The binder covers a patch of β-strands and adjoining loops on a gamma-glutamylcyclotransferase family protein from a Leptospiraceae bacterium. This surface mixes aromatic and aliphatic side chains with polar and charged ones, and the binder, a helical miniprotein of 67 residues, meets it with two helices and nearby loops.

Target sequence: MQRVFVYGTLKRGFRLHHNMREARFLGTGFVDGFAMYRVEWYPAIIETQDQPGRIFGEVFEVNDDTLAILDEVEDRGILYERFTRQVQMLSGLEGTVEALLYVYLDSIEGQERIHTGRFDSPD

Starting binder: SEEEIREVVKEYAKKFNLYEDGLWRLVQDVFEGKMSLEELRKILLDHDPPPEVVDEFISKLEKLMEQ

All structures and binding effects described here are inferred by computation, not observed in experiments. Each variant makes one or more replacements in the binder and is compared with the parent, the best design up to that point.

Leu26→Met changes a residue in the binder's second helix that rests against the target's Phe30, Phe56 and Leu90. The variant scores level with the parent and is not kept. Methionine still reaches Phe56 and Leu90 but loses Phe30, so another greasy side chain seems acceptable here without adding anything.

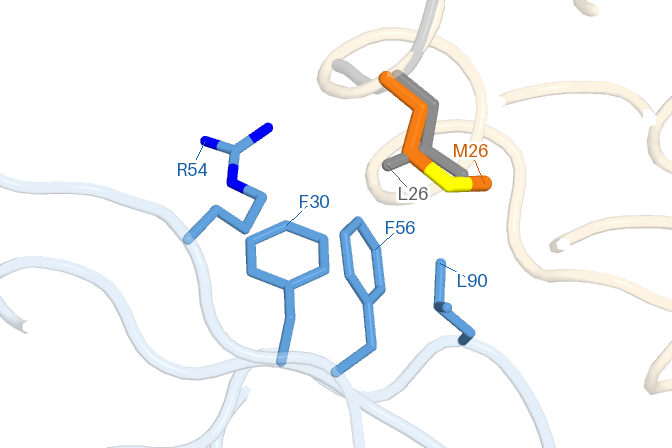
Leu26→Met beside Phe30, Phe56 and Leu90, with the old side chain gray, the new one orange and target residues blue. The close-ups each come from a single predicted structure, whose polar contacts are dashed; the description keeps to bonds found in a majority of the models.

In the third helix, Ile43→Met replaces a side chain lying on the target's Phe56. The calculation strongly disfavors it and finds no reliable binding arrangement. Methionine is also hydrophobic, which suggests that isoleucine's compact, branched shape matters.

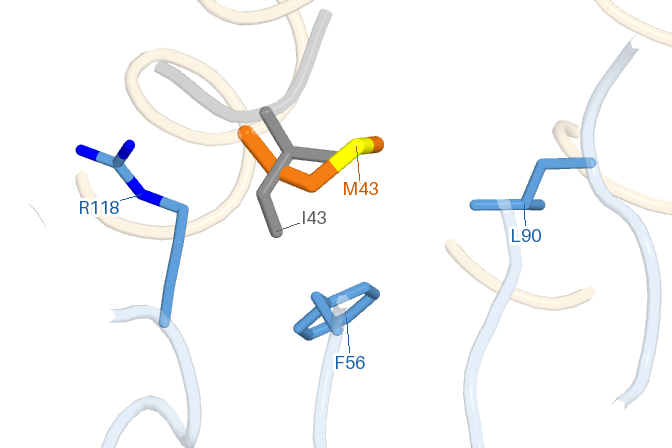
Ile43→Met with the target's Phe56, Leu90 and Arg118.

Met35→Asp and Asp46→Thr come together. Met35, in a loop, touches the target's Phe56, while Asp46, in the third helix, forms a salt bridge with its Arg118. The predicted loss is large, and the binder's placement becomes uncertain. Putting a charge beside an aromatic ring and removing an ion pair could each be costly, but their effects cannot be separated.

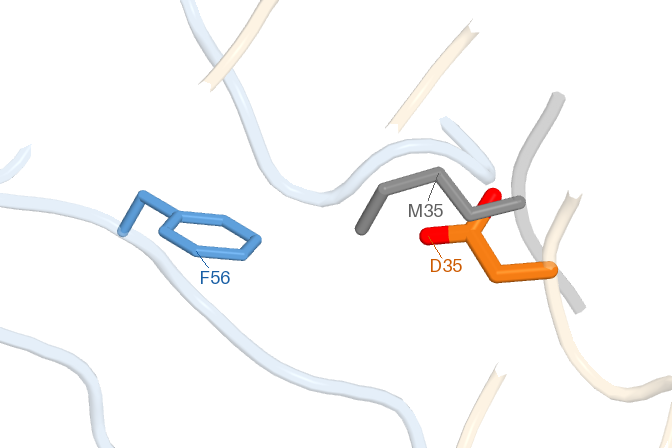
Met35→Asp next to the target's Phe56.

Leu18→Tyr alters a loop residue in contact with the target's Leu90. This variant scores far below the parent and yields no trustworthy complex. A rigid ring with a hydroxyl may fit poorly where two leucines meet.

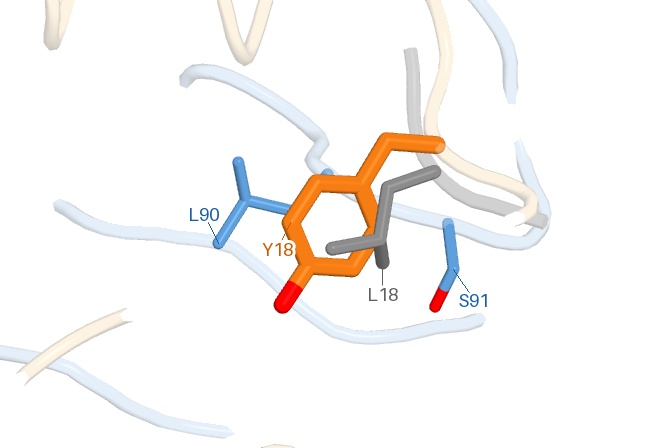
Leu18→Tyr near the target's Leu90 and Ser91.

Lys42→Tyr acts on a third-helix residue that only grazes the target's Arg118. The result is a large predicted loss, with no dependable model of the interface. So faint an original contact does not explain it, though the ring may be awkward to accommodate.

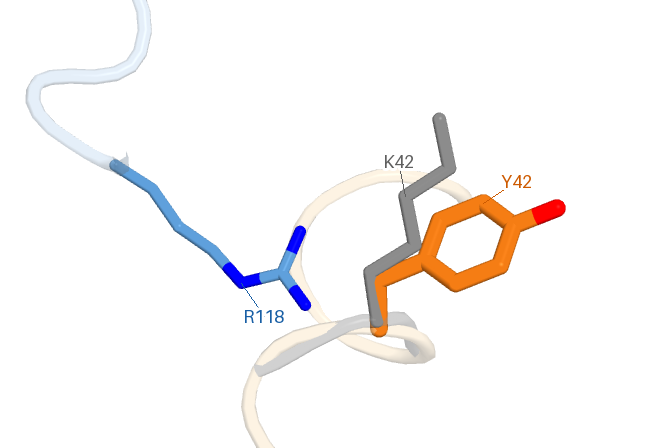
Lys42→Tyr alongside the target's Arg118.

Arg25→Leu, in the second helix, replaces a side chain that lies against the target's Phe30 and Gln88 and hydrogen-bonds to the latter. The calculation favors the variant, and it becomes the parent. Leucine retains only the packing against Gln88, so the contacts alone do not explain the gain. Removing a flexible positive charge near the target's Arg54 may help.

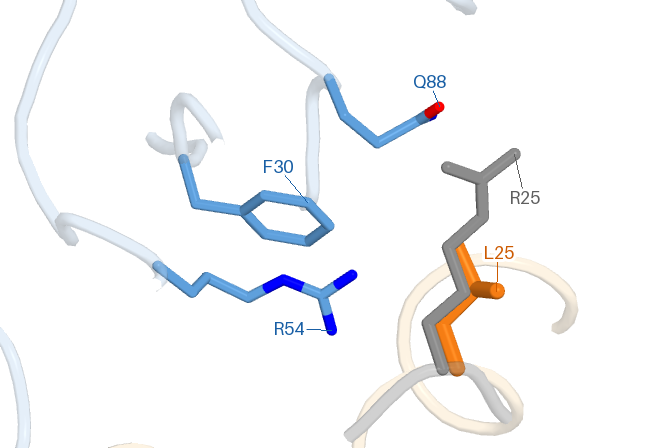
Arg25→Leu with the target's Phe30, Arg54 and Gln88.

Leu18→Met is paired with Asp29→Met, changing the loop contact with the target's Leu90 and the second-helix residue that forms a salt bridge with its Arg54. The pair is heavily disfavored by the calculation, which cannot place the binder with confidence. Methionine cannot supply the ion pair, a plausible cost, although the change at position 18 may also contribute.

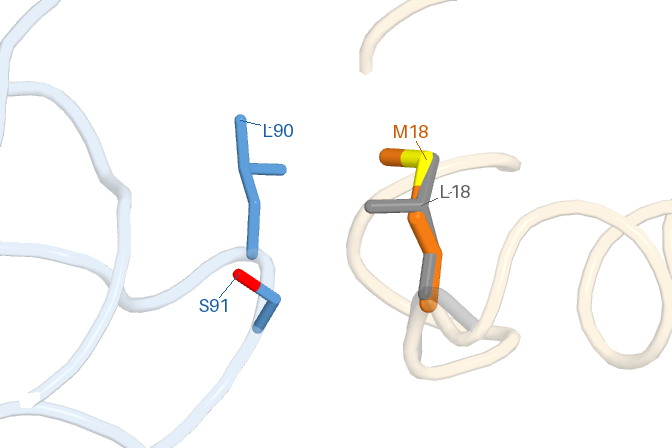
Leu18→Met, laid onto the earlier design's pose, near the target's Leu90 and Ser91.

Leu26→Val shortens the side chain facing the target's Phe30, Phe56 and Leu90. This brings a predicted gain and is carried forward. Valine keeps both phenylalanines and gives up Leu90, while the binder's Leu25 acquires a backbone hydrogen bond to the target's Arg54. The smaller residue may let the helix settle closer than leucine or methionine allows.

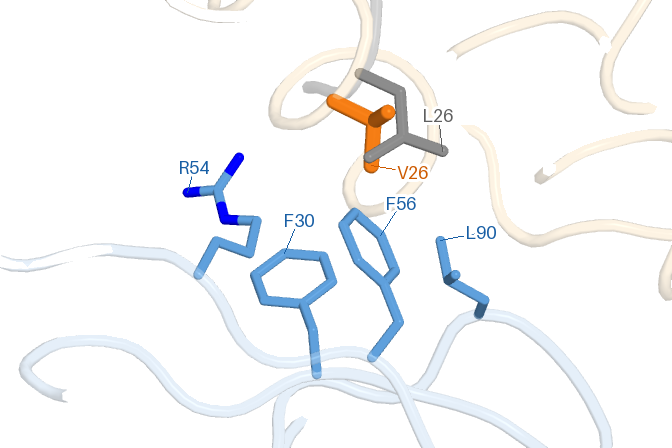
Leu26→Val among the target's Phe30, Arg54, Phe56 and Leu90.

Leu25→Asn and Asp46→Ile are made together. In the parent, Leu25 touches the target's Phe30 and Gln88 in addition to its backbone bond with Arg54, and Asp46 pairs with the target's Arg118. The variant falls far below the parent in the calculation, with no credible bound structure. Lost hydrophobic contact, the lost salt bridge or both could be responsible.

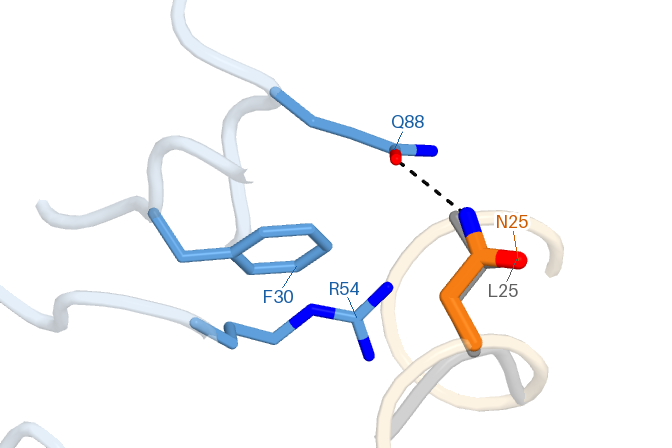
Leu25→Asn with the target's Phe30, Arg54 and Gln88.

His47→Ser changes a third-helix residue that both leans on the target's Thr28 and hydrogen-bonds to it. The predicted loss is large. Serine preserves the hydrogen bond but not the packing. Elsewhere, the binder's Leu18 reaches the target's Ser91, and its Asp46 and Asp48 engage the target's Arg12 through a backbone hydrogen bond and a salt bridge, respectively. These additions evidently do not compensate, suggesting that the histidine ring's bulk is useful.

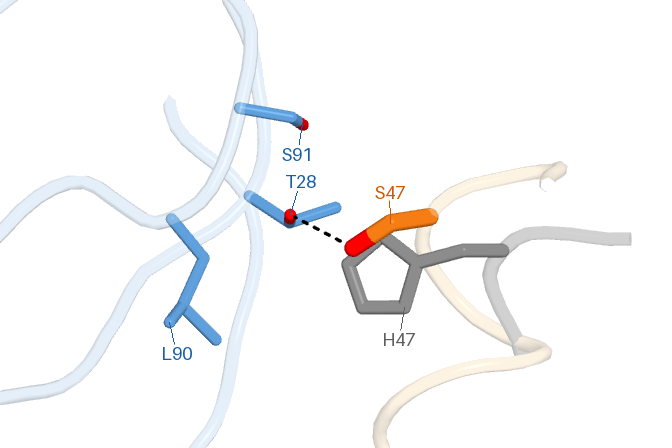
His47→Ser beside the target's Thr28, Leu90 and Ser91.

Val26→Glu puts an acid at the position touching the target's Phe30 and Phe56. It scores far below the parent, and no convincing complex emerges. Leucine, methionine and valine are all accommodated here, so the likely cost is burying a charge against aromatic rings.

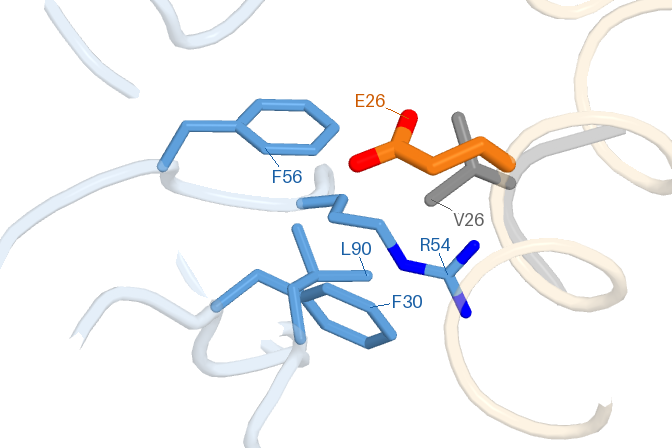
Val26→Glu, laid onto the earlier design's pose, with the target's Phe30, Phe56 and Leu90.

Lys42→Gln removes the charge from a side chain that, in this parent, rests against the target's Arg118. The prediction is essentially unchanged, and the parent stays. Glutamine merely brushes Arg118, implying that neither the contact nor the charge counts for much.

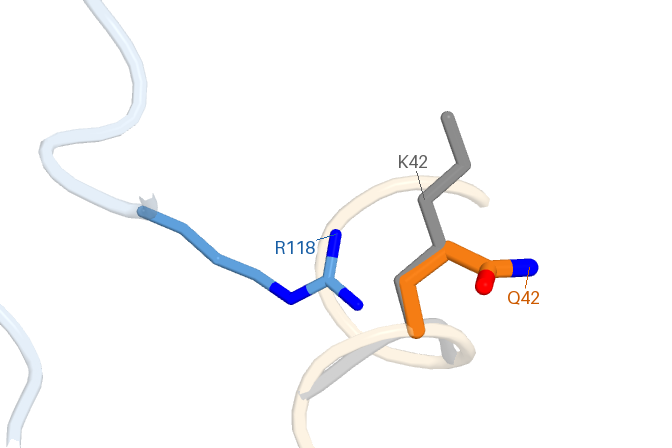
Lys42→Gln next to the target's Arg118.

Lys42→Arg changes the same neighbor of the target's Arg118 while keeping it positive. The calculation is indifferent, so lysine remains. Arginine also makes only a glancing contact. The position appears to accept flexible polar side chains, charged or not, far more readily than tyrosine.

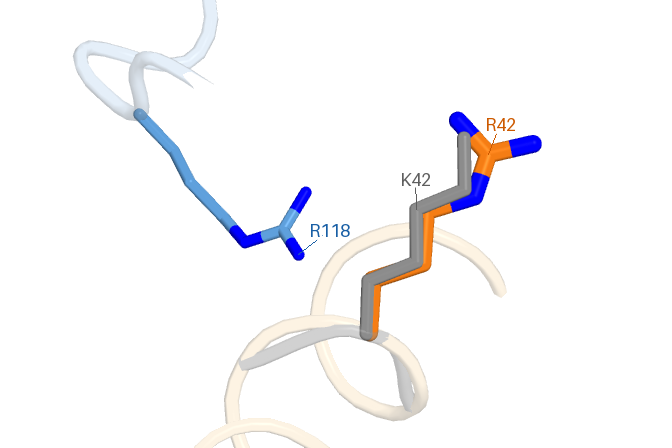
Lys42→Arg next to the target's Arg118.

Ile43→Thr keeps a branched side chain against the target's Phe56 but makes it smaller and polar. It is strongly disfavored by the calculation. Threonine still touches Phe56, and the binder's Lys42 adds a backbone hydrogen bond to the target's Arg118. Taken with the methionine result, this suggests that the site needs both isoleucine's shape and its nonpolar surface.

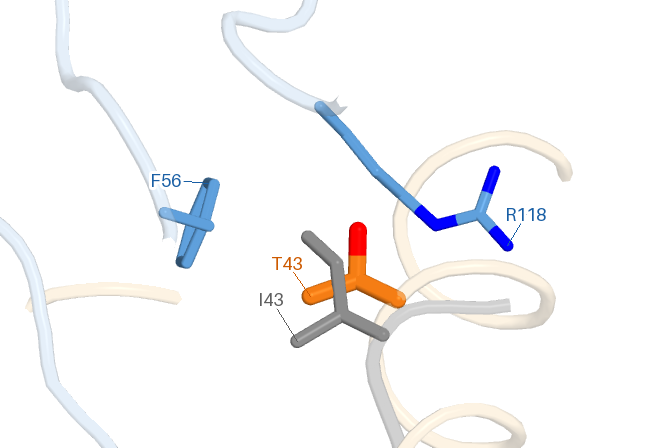
Ile43→Thr with the target's Phe56 and Arg118.

Tyr19→Val is combined with Asp21→Gln. Tyr19, in a loop, spreads over the target's Leu90 through Glu94, with a backbone-to-backbone hydrogen bond to Leu90 and another bond to the backbone of Gly92. Asp21, in the second helix, has no lasting target contact. The variant scores above the parent and takes its place.

Valine keeps the backbone bond and touches the target's Met89, Leu90, Ser91 and Glu94, losing Gly92 and Leu93. Gln21 just skims the target's Gln88, and the binder's His47 now also meets the target's Leu90. Valine's preference for an extended backbone may suit pairing with the target strand, but neither replacement can be credited alone.

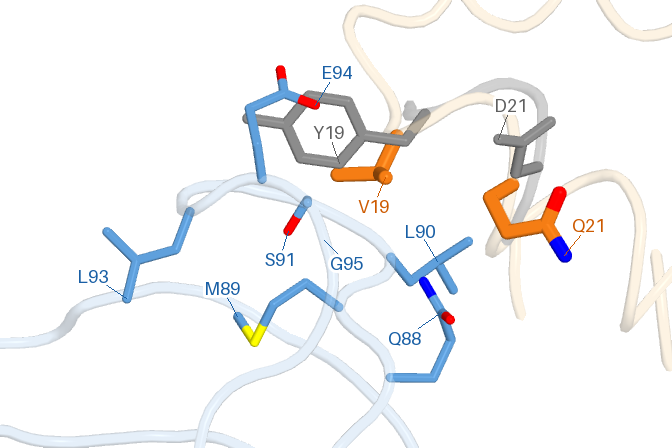
Tyr19→Val and Asp21→Gln along the target's Gln88, Met89, Leu90, Ser91 and Glu94.

Leu23→Val and Glu39→Arg alter a second-helix residue at the fringe of the target's Leu90 and a third-helix residue lying on its Thr116. A large predicted loss follows. Val23 remains marginal, while Arg39 keeps Thr116 and forms a salt bridge with the target's Asp120 but comes close to the positive Arg118. That repulsion may outweigh the new ion pair, or valine may disturb the binder's own packing.

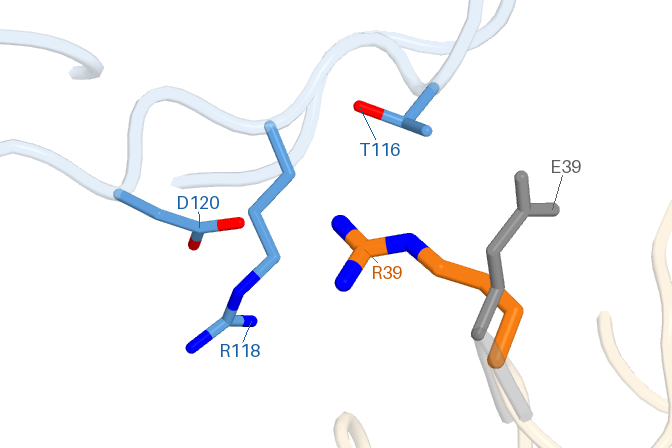
Glu39→Arg among the target's Thr116, Arg118 and Asp120.

Ile43→Lys introduces a long, charged side chain at the contact with the target's Phe56. The calculation puts it far below the parent and gives no reliable placement. Like methionine and threonine, lysine presumably fails to reproduce isoleucine's snug nonpolar fit, and its charge may add a penalty near the target's Arg118.

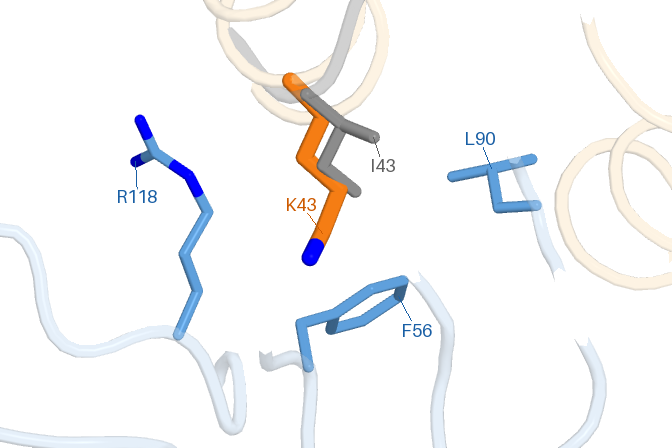
Ile43→Lys, laid onto the earlier design's pose, with the target's Phe56, Leu90 and Arg118.

The best design overall carries Tyr19→Val, Asp21→Gln, Arg25→Leu and Leu26→Val. It scores far above the starting binder, and its interface is predicted with confidence.

Final binder: SEEEIREVVKEYAKKFNLVEQGLWLVVQDVFEGKMSLEELRKILLDHDPPPEVVDEFISKLEKLMEQ

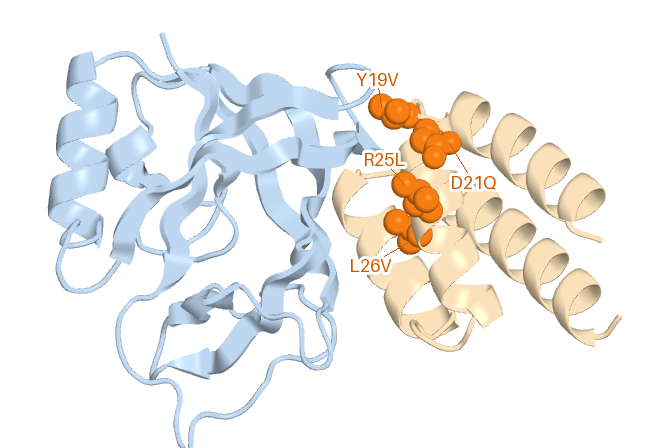
The final complex, with the target pale blue, the binder pale orange and side chains that differ from the start as orange spheres.

The predictions favor compact hydrophobic side chains over the target's Phe30, Phe56 and Leu90. On the binder, that means leucine at 25, valine at 26 and especially isoleucine at 43, with Met35 also covering Phe56. Along the target strand, they favor Leu18 beside Leu90 and a backbone hydrogen bond from position 19, where valine does well in combination with Gln21. His47 offers the target's Thr28 both packing and a hydrogen bond.

Around this core, the favored designs keep the binder's Asp29 and Asp46 paired with the target's Arg54 and Arg118, and its Glu39 on the target's Thr116, although these three are only ever replaced alongside another residue. Binder position 42 tolerates lysine, glutamine or arginine. The predictions argue against charges facing the phenylalanines, tyrosine at 18 or 42, methionine or threonine at 43, and trimming 47 to serine.